Researcher: The target is a YD repeat-containing protein from Thiothrix, possibly just one domain of it, and the binder is an antibody Fv.

Target sequence: MAISKAVQRGTLIYIYDQNGEAVTSISAPSRLPTDGLKAYNAQSISVQKGALLYNYDKQGRQTGITPMGQQH

Starting heavy chain (HC) and light chain (LC): VH: QVQLVQSGAEVKKPGASVKVSCKASGYTSPADSNNWVRQAPGQGLEWMGWIIPNNGDTNYAQKVQGRVTMTADTSTSTAYMDLRSLRSDDTAVYYCAREVVLPYDNPTIMIDVWGQGTTVTVSS VL: DIVMTQTPLSLSVTPGQPASISCKSSQSLVDINGYDLLYWYLQKPGQPPQLLIYEASNRFSGVPDRFSGSGSGTDFTLKISRVEAEDVGIYYCMQLVDLPYTFGQGTKVEIK

Predicted structure:
């Protein structure tokens, strides 16, 4: 499975597979205007929370944290 | 067509625990989340929290944080809400409700299907 | 927490007449994509809530077109163009923009 799309609506980010099916969601409560979904590719999703970028795999499991400016 | 069927009514003493089940039948998606909402007699609706069954992530309302545990069994399409240290003001109807995202090209969110409700009465 | 304030809290309507319910939020309900995450529910006596309007103005499947939603930002309105006996119950607005999710106090609609 590869990520074809990730979209944030409200407090959740929805992850779609290459068949266009929503296959998981991840929590993304946002308190700052800059918080939320920032990027994705076929394998990962990046979510800003403050000054940090939280990375998730296609199953929605957190894989790491990087400083802003080291994306992808 | 999705239906959410909840477990039956419960009568409890203060200090006890209650576990309410919510079974989904029909089509479900791994991206769905399950919300729990309660309603005290003659009162409005109060959100308690949600669980994302596919990965087990939860968020709880602050008023019940520490007393509630929400779990899900994806093999049976059943979500559970366990409320501990019950007080008389926990007397309410407890609803589970499904939060979904609609079609790929214009994603739209909603809480569209609700269970029938489970009455929990806490009395001495 | 986002406070949702409904007015009126009770409404007695002659059958066939219009009804209007206001919902005001303490904060904007516009999400990061520009959508108003405001929802209207009807709870008929003895039943769970049922969805009427999603994202401020869209009727849910099967909801009669006498129900319409409008508004944006912090001010929203549900209108029933001609109230019928089956419309009796308590109407709630709800927001999905931030946790905890919150509801208005409810508006009880009765037939005279």
């Amino acid at each position: 499975m590869a990520i074809s799309k990730a979209v944030q609506r409200g407090t959740l980010i929805y992850i779609y597979d290459q068949n266009g099916e929503a296959v998981t969601s991840i929590s993304a409560p946002s308190r700052l205007p800059t918080d939320g979904l920032k990027a994705y590719n076929a394998q990962s999703i990046s979510v800003q929370k403050g000054a940090l970028l939280y990375n998730y795999d296609k199953q929605g499991r957190q894989t790491g944290i990087t400083p802003m400016g080291q994306q992808h | 067509q999705v239906q959410l069927v909840q477990s039956g009514a419960e009568v409890k003493k203060p200090g006890a625990s209650v576990k309410v089940s919510c079974k989904a039948s029909g089509y479900t998606s791994p991206a769905d989340s399950n919300n729990w909402v309660r309603q005290a007699p003659g009162q409005g609706l109060e959100w308690m929290g949600w669980i994302i069954p596919n990965n087990g992530d939860t968020n709880y309302a602050q008023k019940v944080q520490g007393r509630v545990t929400m779990t899900a069994d994806t093999s049976t399409s059943t979500a559970y809400m366990d409320l501990r240290s019950l007080r008389s003001d926990d007397t309410a109807v407890y609803y589970c409700a499904r939060e979904v995202v609609l079609p790929y090209d214009n994603p739209t969110i909603m809480i569209d299907v609700w269970g029938q409700g489970t009455t929990v009465t806490v009395s001495s | 927490d986002i406070v949702m304030t409904q007015t009126p809290l009770s409404l007695s309507v002659t059958p066939g007449q219009p009804a209007s319910i206001s919902c005001k939020s303490s904060q904007s309900l516009v999400d990061i994509n520009g959508y108003d995450l405001l929802y209207w529910y009807l709870q008929k006596p003895g039943q769970p809530p049922q969805l009427l309007i999603y994202e401020a103005s869209n009727r849910f499947s099967g909801v009669p077109d006498r129900f319409s939603g409008s508004g944006s930002g912090t001010d929203f309105t549900l209108k029933i163009s001609r109230v019928e006996a089956e419309d009796v119950g308590i109407y709630y607005c709800m927001q999905l923009v931030d946790l905890p999710y919150t509801f208005g106090q409810g508006t009880k609609v009765e037939i005279k």

Where is the site?

Modeller: Mostly on strands and their adjoining loops, between target Ser4 and Pro29. Numbering is sequential along each chain, and any residue not marked HC or LC is the target's. All structures and binding effects here come from computation, not measurement.

Researcher: HC Asn59 hydrogen-bonds to Ser27, and HC Ile109 packs against Arg9 and Tyr14. Weaker or stronger: the binder with HC N59S + HC I109V?

Modeller: Neither, by prediction. HC Ser59 holds no steady contact, while HC Val109 keeps both partners. HC Ile52 shifts from Ile26 to Ser27, perhaps offsetting the lost bond.

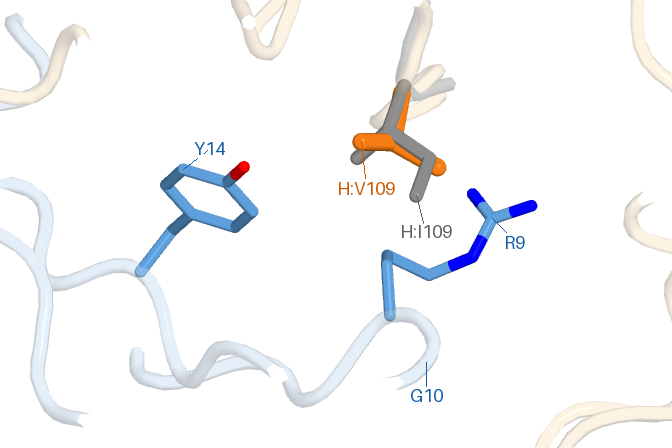
HC I109V beside Arg9, Gly10 and Tyr14, with the old side chain gray, the new one orange and target residues blue. The close-ups each come from a single predicted structure, whose polar contacts are dashed; some don't hold up in repeat predictions, and the text doesn't count them.

Researcher: HC Ser29 bonds to the Ala22 backbone, and LC Val97 grazes Gly10 and Thr11. I'm tempted to drop HC S29V + LC V97P from the panel. Would that mean missing a better binder?

Modeller: No, drop it; predicted binding declines. No reliable pose emerges. Proline might distort LC CDR3, but the two mutations can't be separated.

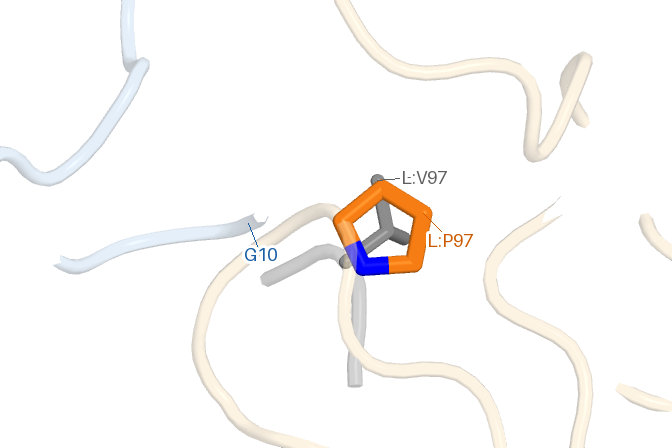
LC V97P beside Gly10.

Researcher: LC Asp31 lightly touches Arg9 and Gly10. Does LC D31E enhance binding?

Modeller: No, predicted binding is essentially unaltered. The longer acid also brushes Gln8, and HC Leu102 gains a backbone bond to Tyr16. The charge is conserved and the contact stays light, which may explain it.

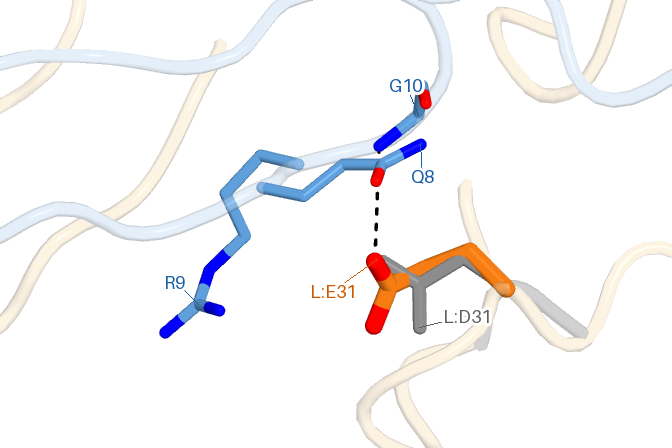
LC D31E beside Gln8, Arg9 and Gly10.

Researcher: HC Tyr104 makes a backbone bond to Lys5 and packs on Lys5, Tyr16 and Gly20. Assuming HC Y104K were built, would it beat the parent sequence?

Modeller: Probably not; they're predicted to be even. The lysine only skims Lys5, while HC Ala31 picks up Val23. The contacts don't explain why losing the ring costs so little.

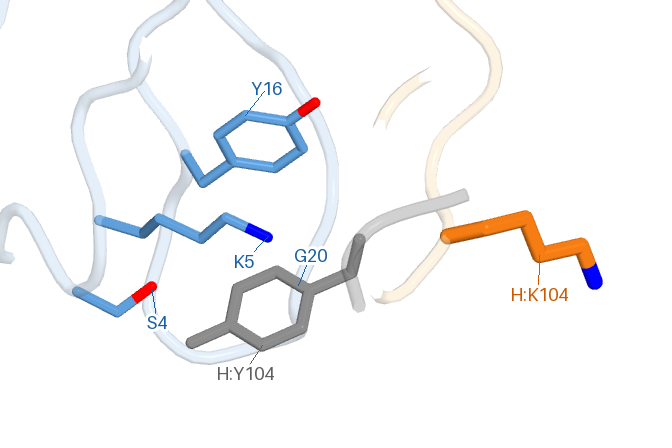
HC Y104K beside Ser4, Lys5, Tyr16 and Gly20.

Researcher: LC Asp31 sits by Arg9 and Gly10, and LC Tyr101 hydrogen-bonds to Thr11. Weaker or stronger with LC D31H + LC Y101I?

Modeller: Weaker, in the prediction, with no dependable pose. The pair removes an acid near Arg9 and the hydroxyl available to Thr11; either could matter.

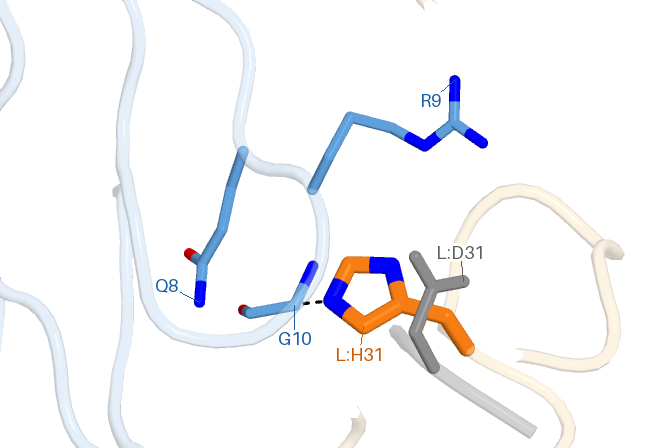
LC D31H beside Gln8, Arg9 and Gly10.

Researcher: HC Asn54 hydrogen-bonds to Thr24. Would dropping HC N54I mean missing a better binder?

Modeller: No, it's expected to bind about the same. Isoleucine packs against Thr24, and the HC Leu102 backbone bond to Tyr16 appears again. Threonine has both a methyl and a hydroxyl, so it may accept either kind of partner.

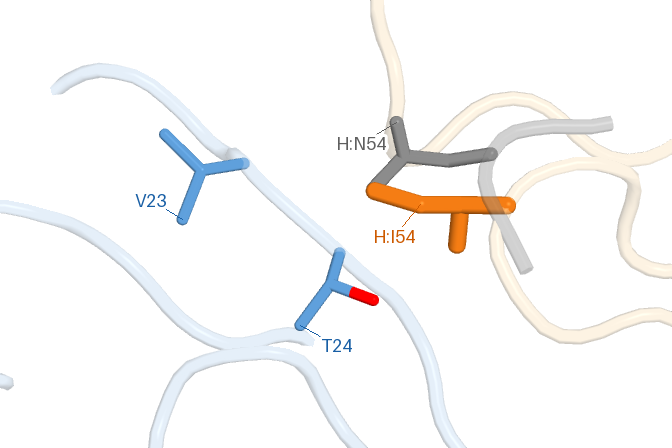
HC N54I beside Val23 and Thr24.

Researcher: LC Tyr35 lies against Arg9. Does LC Y35L enhance binding?

Modeller: No, computed binding hardly moves. Leucine still packs on Arg9. The salt bridge from LC Glu55 to Arg9 goes, perhaps balanced by new packing of LC Asn33 on Arg9 and LC Tyr101 on Thr11.

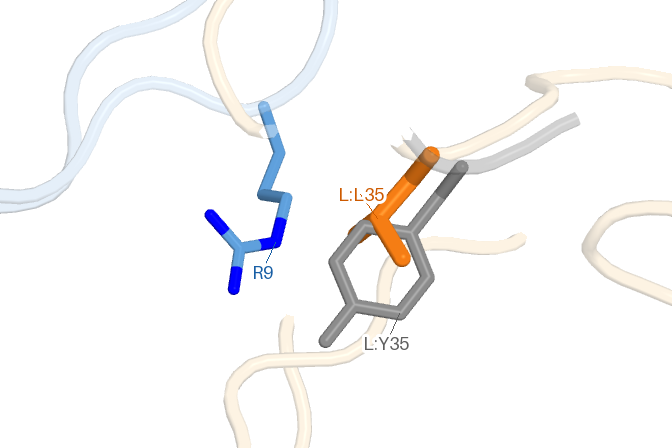
LC Y35L beside Arg9.

Researcher: HC Ser33 grazes Leu12, and HC Pro107 packs on Val7 with a backbone bond to Arg9. Would HC S33Y + HC P107M beat the parent sequence?

Modeller: Probably not; it's predicted to fall far short, and the pose is unresolved. Tyrosine may crowd Leu12, or losing proline may loosen HC CDR3.

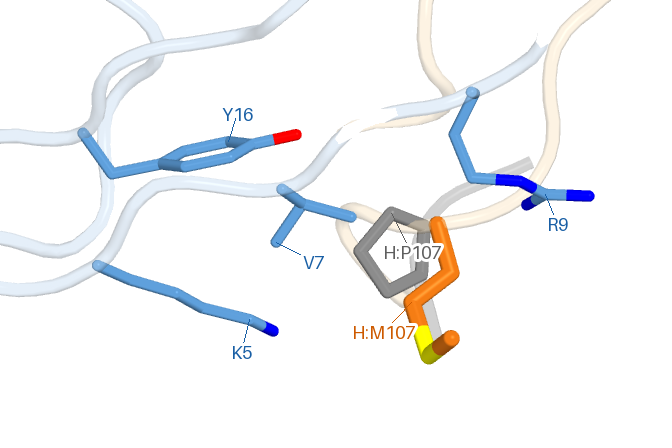
HC P107M beside Lys5, Val7, Arg9 and Tyr16.

Researcher: HC Pro30 rests on Val23, and HC Ile52 on Leu12 and Ile26. Weaker or stronger with HC P30I + HC I52Y?

Modeller: Much weaker, by prediction, with no trustworthy pose. A tyrosine could be too large for that aliphatic patch, though neither mutation is isolated.

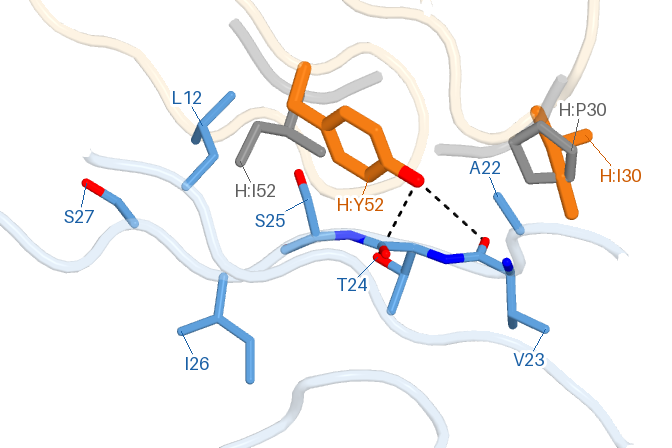
HC I52Y and HC P30I beside Leu12 and the stretch from Ala22 to Ser27.

Researcher: Take that Val23 contact alone. If I drop HC P30L, do I miss a better binder?

Modeller: No, it should bind about the same, as modelled. Leucine only brushes Val23 and Thr24, but HC Ala31 takes up Val23 and HC Leu102 makes a backbone bond to Tyr16. Proline seems dispensable here, which casts more suspicion on HC I52Y.

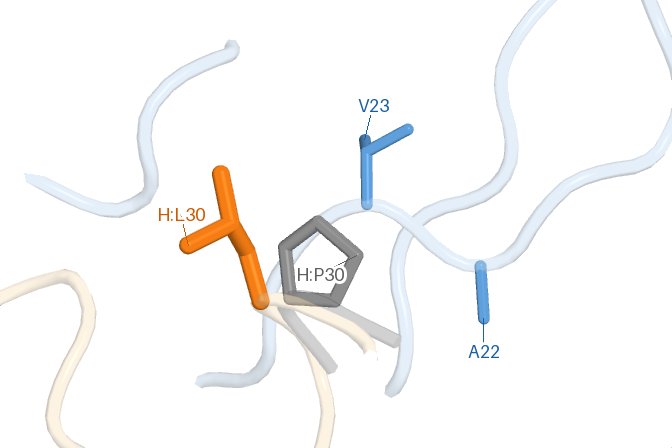
HC P30L beside Ala22 and Val23.

Researcher: HC Glu99 lightly touches Leu12 and Tyr14, and LC Asp98 does the same with Thr11 and Ser30. Does HC E99Q + LC D98E enhance binding?

Modeller: Yes, it enhances predicted binding and becomes the parent sequence. HC Gln99 hydrogen-bonds to Tyr14, while LC Glu98 keeps the same faint contacts. A neutral amide may suit those largely nonpolar neighbors better than a charge, but the credit belongs to the pair.

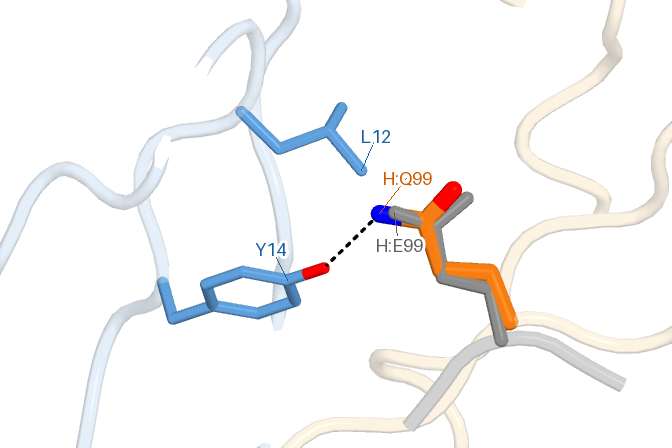
HC E99Q beside Leu12 and Tyr14.

Researcher: HC Pro103 just reaches Tyr16. Assuming HC P103G were added, would it beat this parent sequence?

Modeller: Most likely, yes; it's predicted to bind better and is carried forward. HC Gly103 makes a backbone bond to Tyr16, HC Tyr104 gains a hydrogen bond to Ser4, and HC Asp105 a backbone bond to Lys5. Glycine has the backbone NH and flexibility that proline lacks, probably letting the loop settle against the strands.

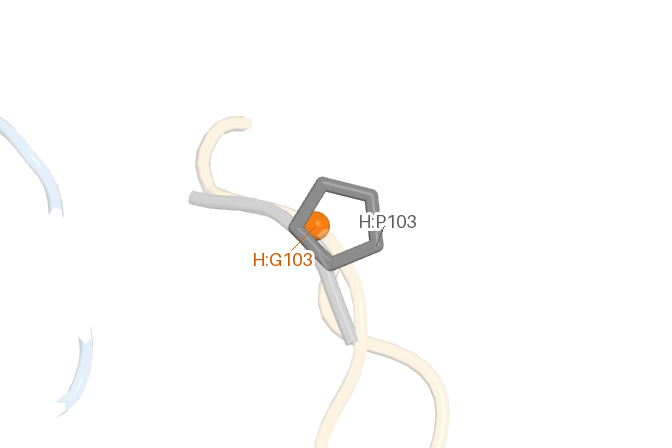
Close-up of HC P103G.

Researcher: Back to LC Tyr35, packed on Arg9. Weaker or stronger with LC Y35D?

Modeller: Neither, as computed. Aspartate keeps the packing and adds a salt bridge to Arg9, and LC Asn33 bonds to the Gln8 backbone. With acids already near Arg9, another may add little.

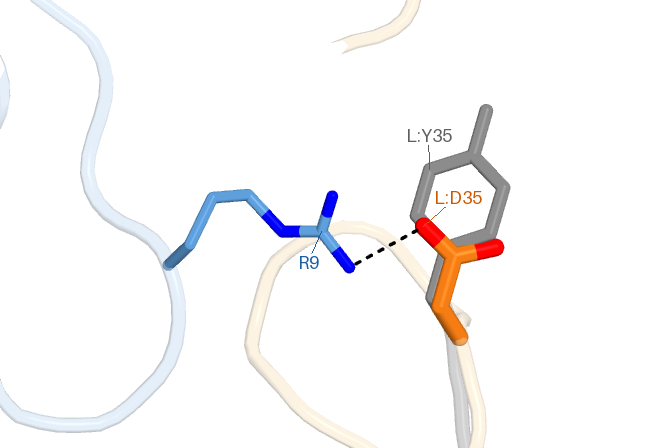
LC Y35D beside Arg9.

Researcher: HC Asn55 bonds to the Ser25 backbone. Would dropping HC N55Y mean missing a better binder?

Modeller: No, predicted binding is about the same. Tyrosine gives up the bond and reaches Gly60 and Arg61 outside the main site, apparently an even trade.

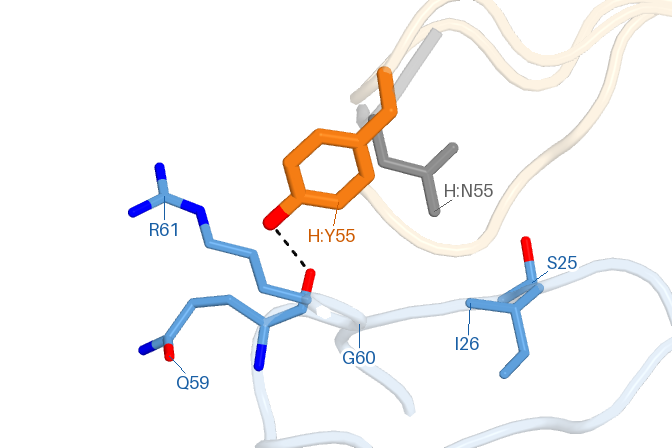
HC N55Y beside Ser25, Ile26, Gln59, Gly60 and Arg61.

Researcher: HC Ser29 still bonds to the Ala22 backbone. Does HC S29A enhance binding?

Modeller: No, modelled binding is much the same. Alanine makes no lasting contact and LC Ile32 leaves Gln8, while HC Ala31 gains Tyr14 and HC Asn54 bonds to Thr24. The serine's bond seems optional.

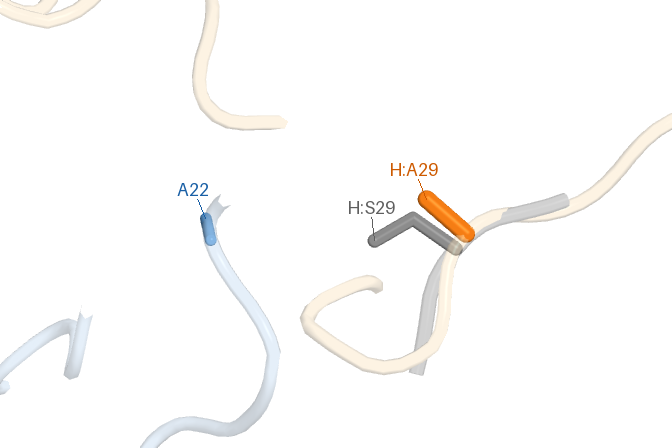
HC S29A beside Ala22.

Researcher: HC Pro30 still packs on Val23. Would HC P30S beat the parent sequence?

Modeller: Probably not; the prediction has them even. Serine swaps the packing for a hydrogen bond to the Val23 backbone, so this position seems to tolerate polar and nonpolar residues alike.

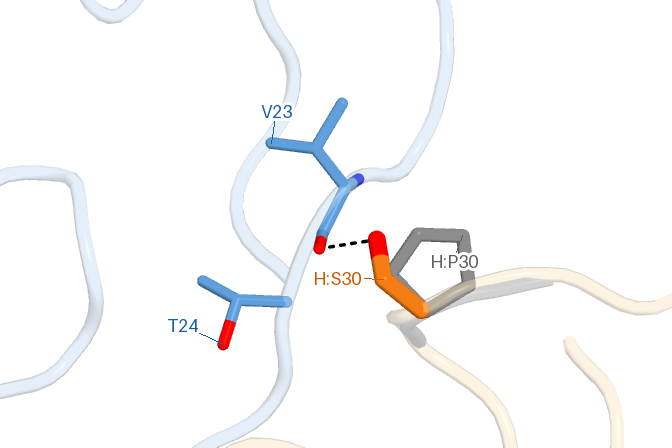
HC P30S beside Val23 and Thr24.

Researcher: HC Ala31 packs on Ala22, Val23 and Thr24, with a backbone bond to Ser25. HC Tyr104 contacts Ser4, Lys5, Tyr16 and Gly20. Weaker or stronger with HC A31P + HC Y104Q?

Modeller: Weaker, by prediction. HC Pro31 has no steady contact, and HC Ser29, HC Pro30 and LC Ile32 lose theirs, despite new bonds from HC Asn54 and HC Asn55. HC Gln104 holds only Lys5 and Gly20. Since HC Y104K was tolerated in an earlier parent sequence, I suspect proline disrupts HC CDR1, though that isn't isolated.

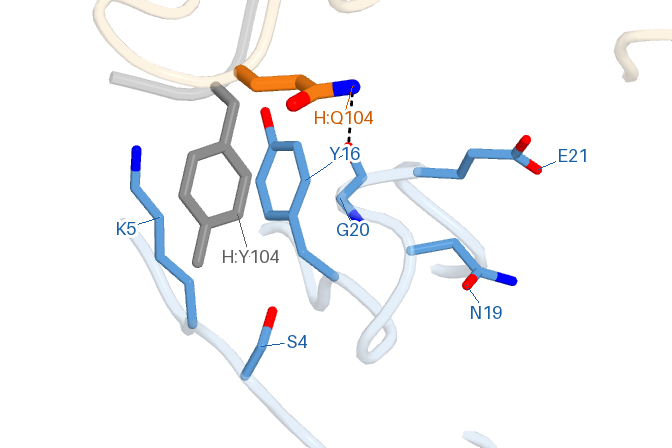
HC Y104Q beside Ser4, Lys5, Tyr16, Asn19, Gly20 and Glu21.

Researcher: HC Ser29 bonds to Ala22, and HC Ile52 packs on Leu12 and Ile26. I'm tempted to drop HC S29M + HC I52R. Would I miss a better binder?

Modeller: No, drop it; predicted binding declines. HC Met29 finds no stable partner. HC Arg52 keeps Leu12 and bonds to Ser25 but loses Ile26, and HC Trp50 leaves Ser27. A long, charged residue may fit that patch poorly, though methionine could contribute.

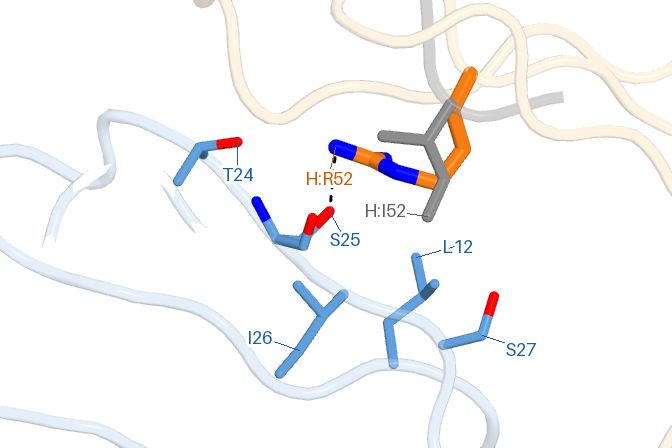
HC I52R beside Leu12, Thr24, Ser25, Ile26 and Ser27.

Researcher: Which design is best overall?

Modeller: HC E99Q + HC P103G + LC D98E. It's predicted to bind far better than the start, with moderate confidence in the interface.

Final sequence: VH: QVQLVQSGAEVKKPGASVKVSCKASGYTSPADSNNWVRQAPGQGLEWMGWIIPNNGDTNYAQKVQGRVTMTADTSTSTAYMDLRSLRSDDTAVYYCARQVVLGYDNPTIMIDVWGQGTTVTVSS VL: DIVMTQTPLSLSVTPGQPASISCKSSQSLVDINGYDLLYWYLQKPGQPPQLLIYEASNRFSGVPDRFSGSGSGTDFTLKISRVEAEDVGIYYCMQLVELPYTFGQGTKVEIK

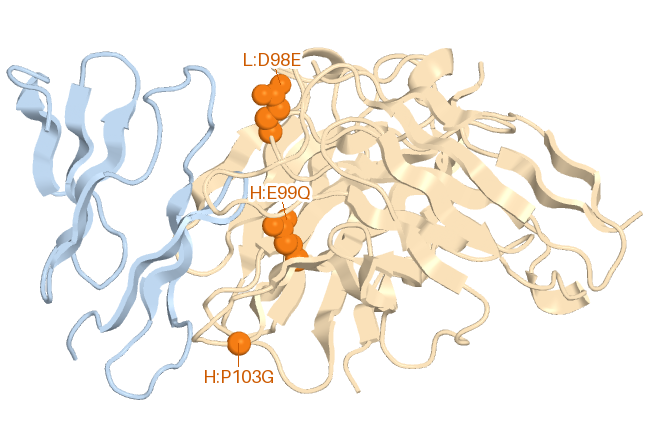
The final complex, with the target pale blue, the binder pale orange and side chains that differ from the start as orange spheres.

Researcher: So what does this target want from a binder?

Modeller: The predictions favor an HC CDR3 that makes backbone bonds to Lys5, Arg9 and Tyr16, with glycine at HC 103. They also favor glutamine at HC 99 together with glutamate at LC 98, although the bond from HC Gln99 to Tyr14 doesn't persist in the final model.

In that model, nonpolar HC Val101 and HC Ile109 cover Tyr14, HC Trp50 and HC Ile52 cover Leu12, and small HC Ala31 lies along Ala22 to Ser25. Arg9 pairs with the acids LC Asp31 and LC Glu55, and LC Tyr101 bonds to Thr11. Single substitutions at HC 30, 54, 55 and 104 and LC 35 make little predicted difference, as does alanine at HC 29.

The predictions argue against tyrosine or arginine at HC 52, larger nonpolar residues at HC 29, proline at HC 31 or LC 97, and the combinations HC S33Y + HC P107M and LC D31H + LC Y101I. All those warnings come from paired mutations, so the blame on any one residue is an inference.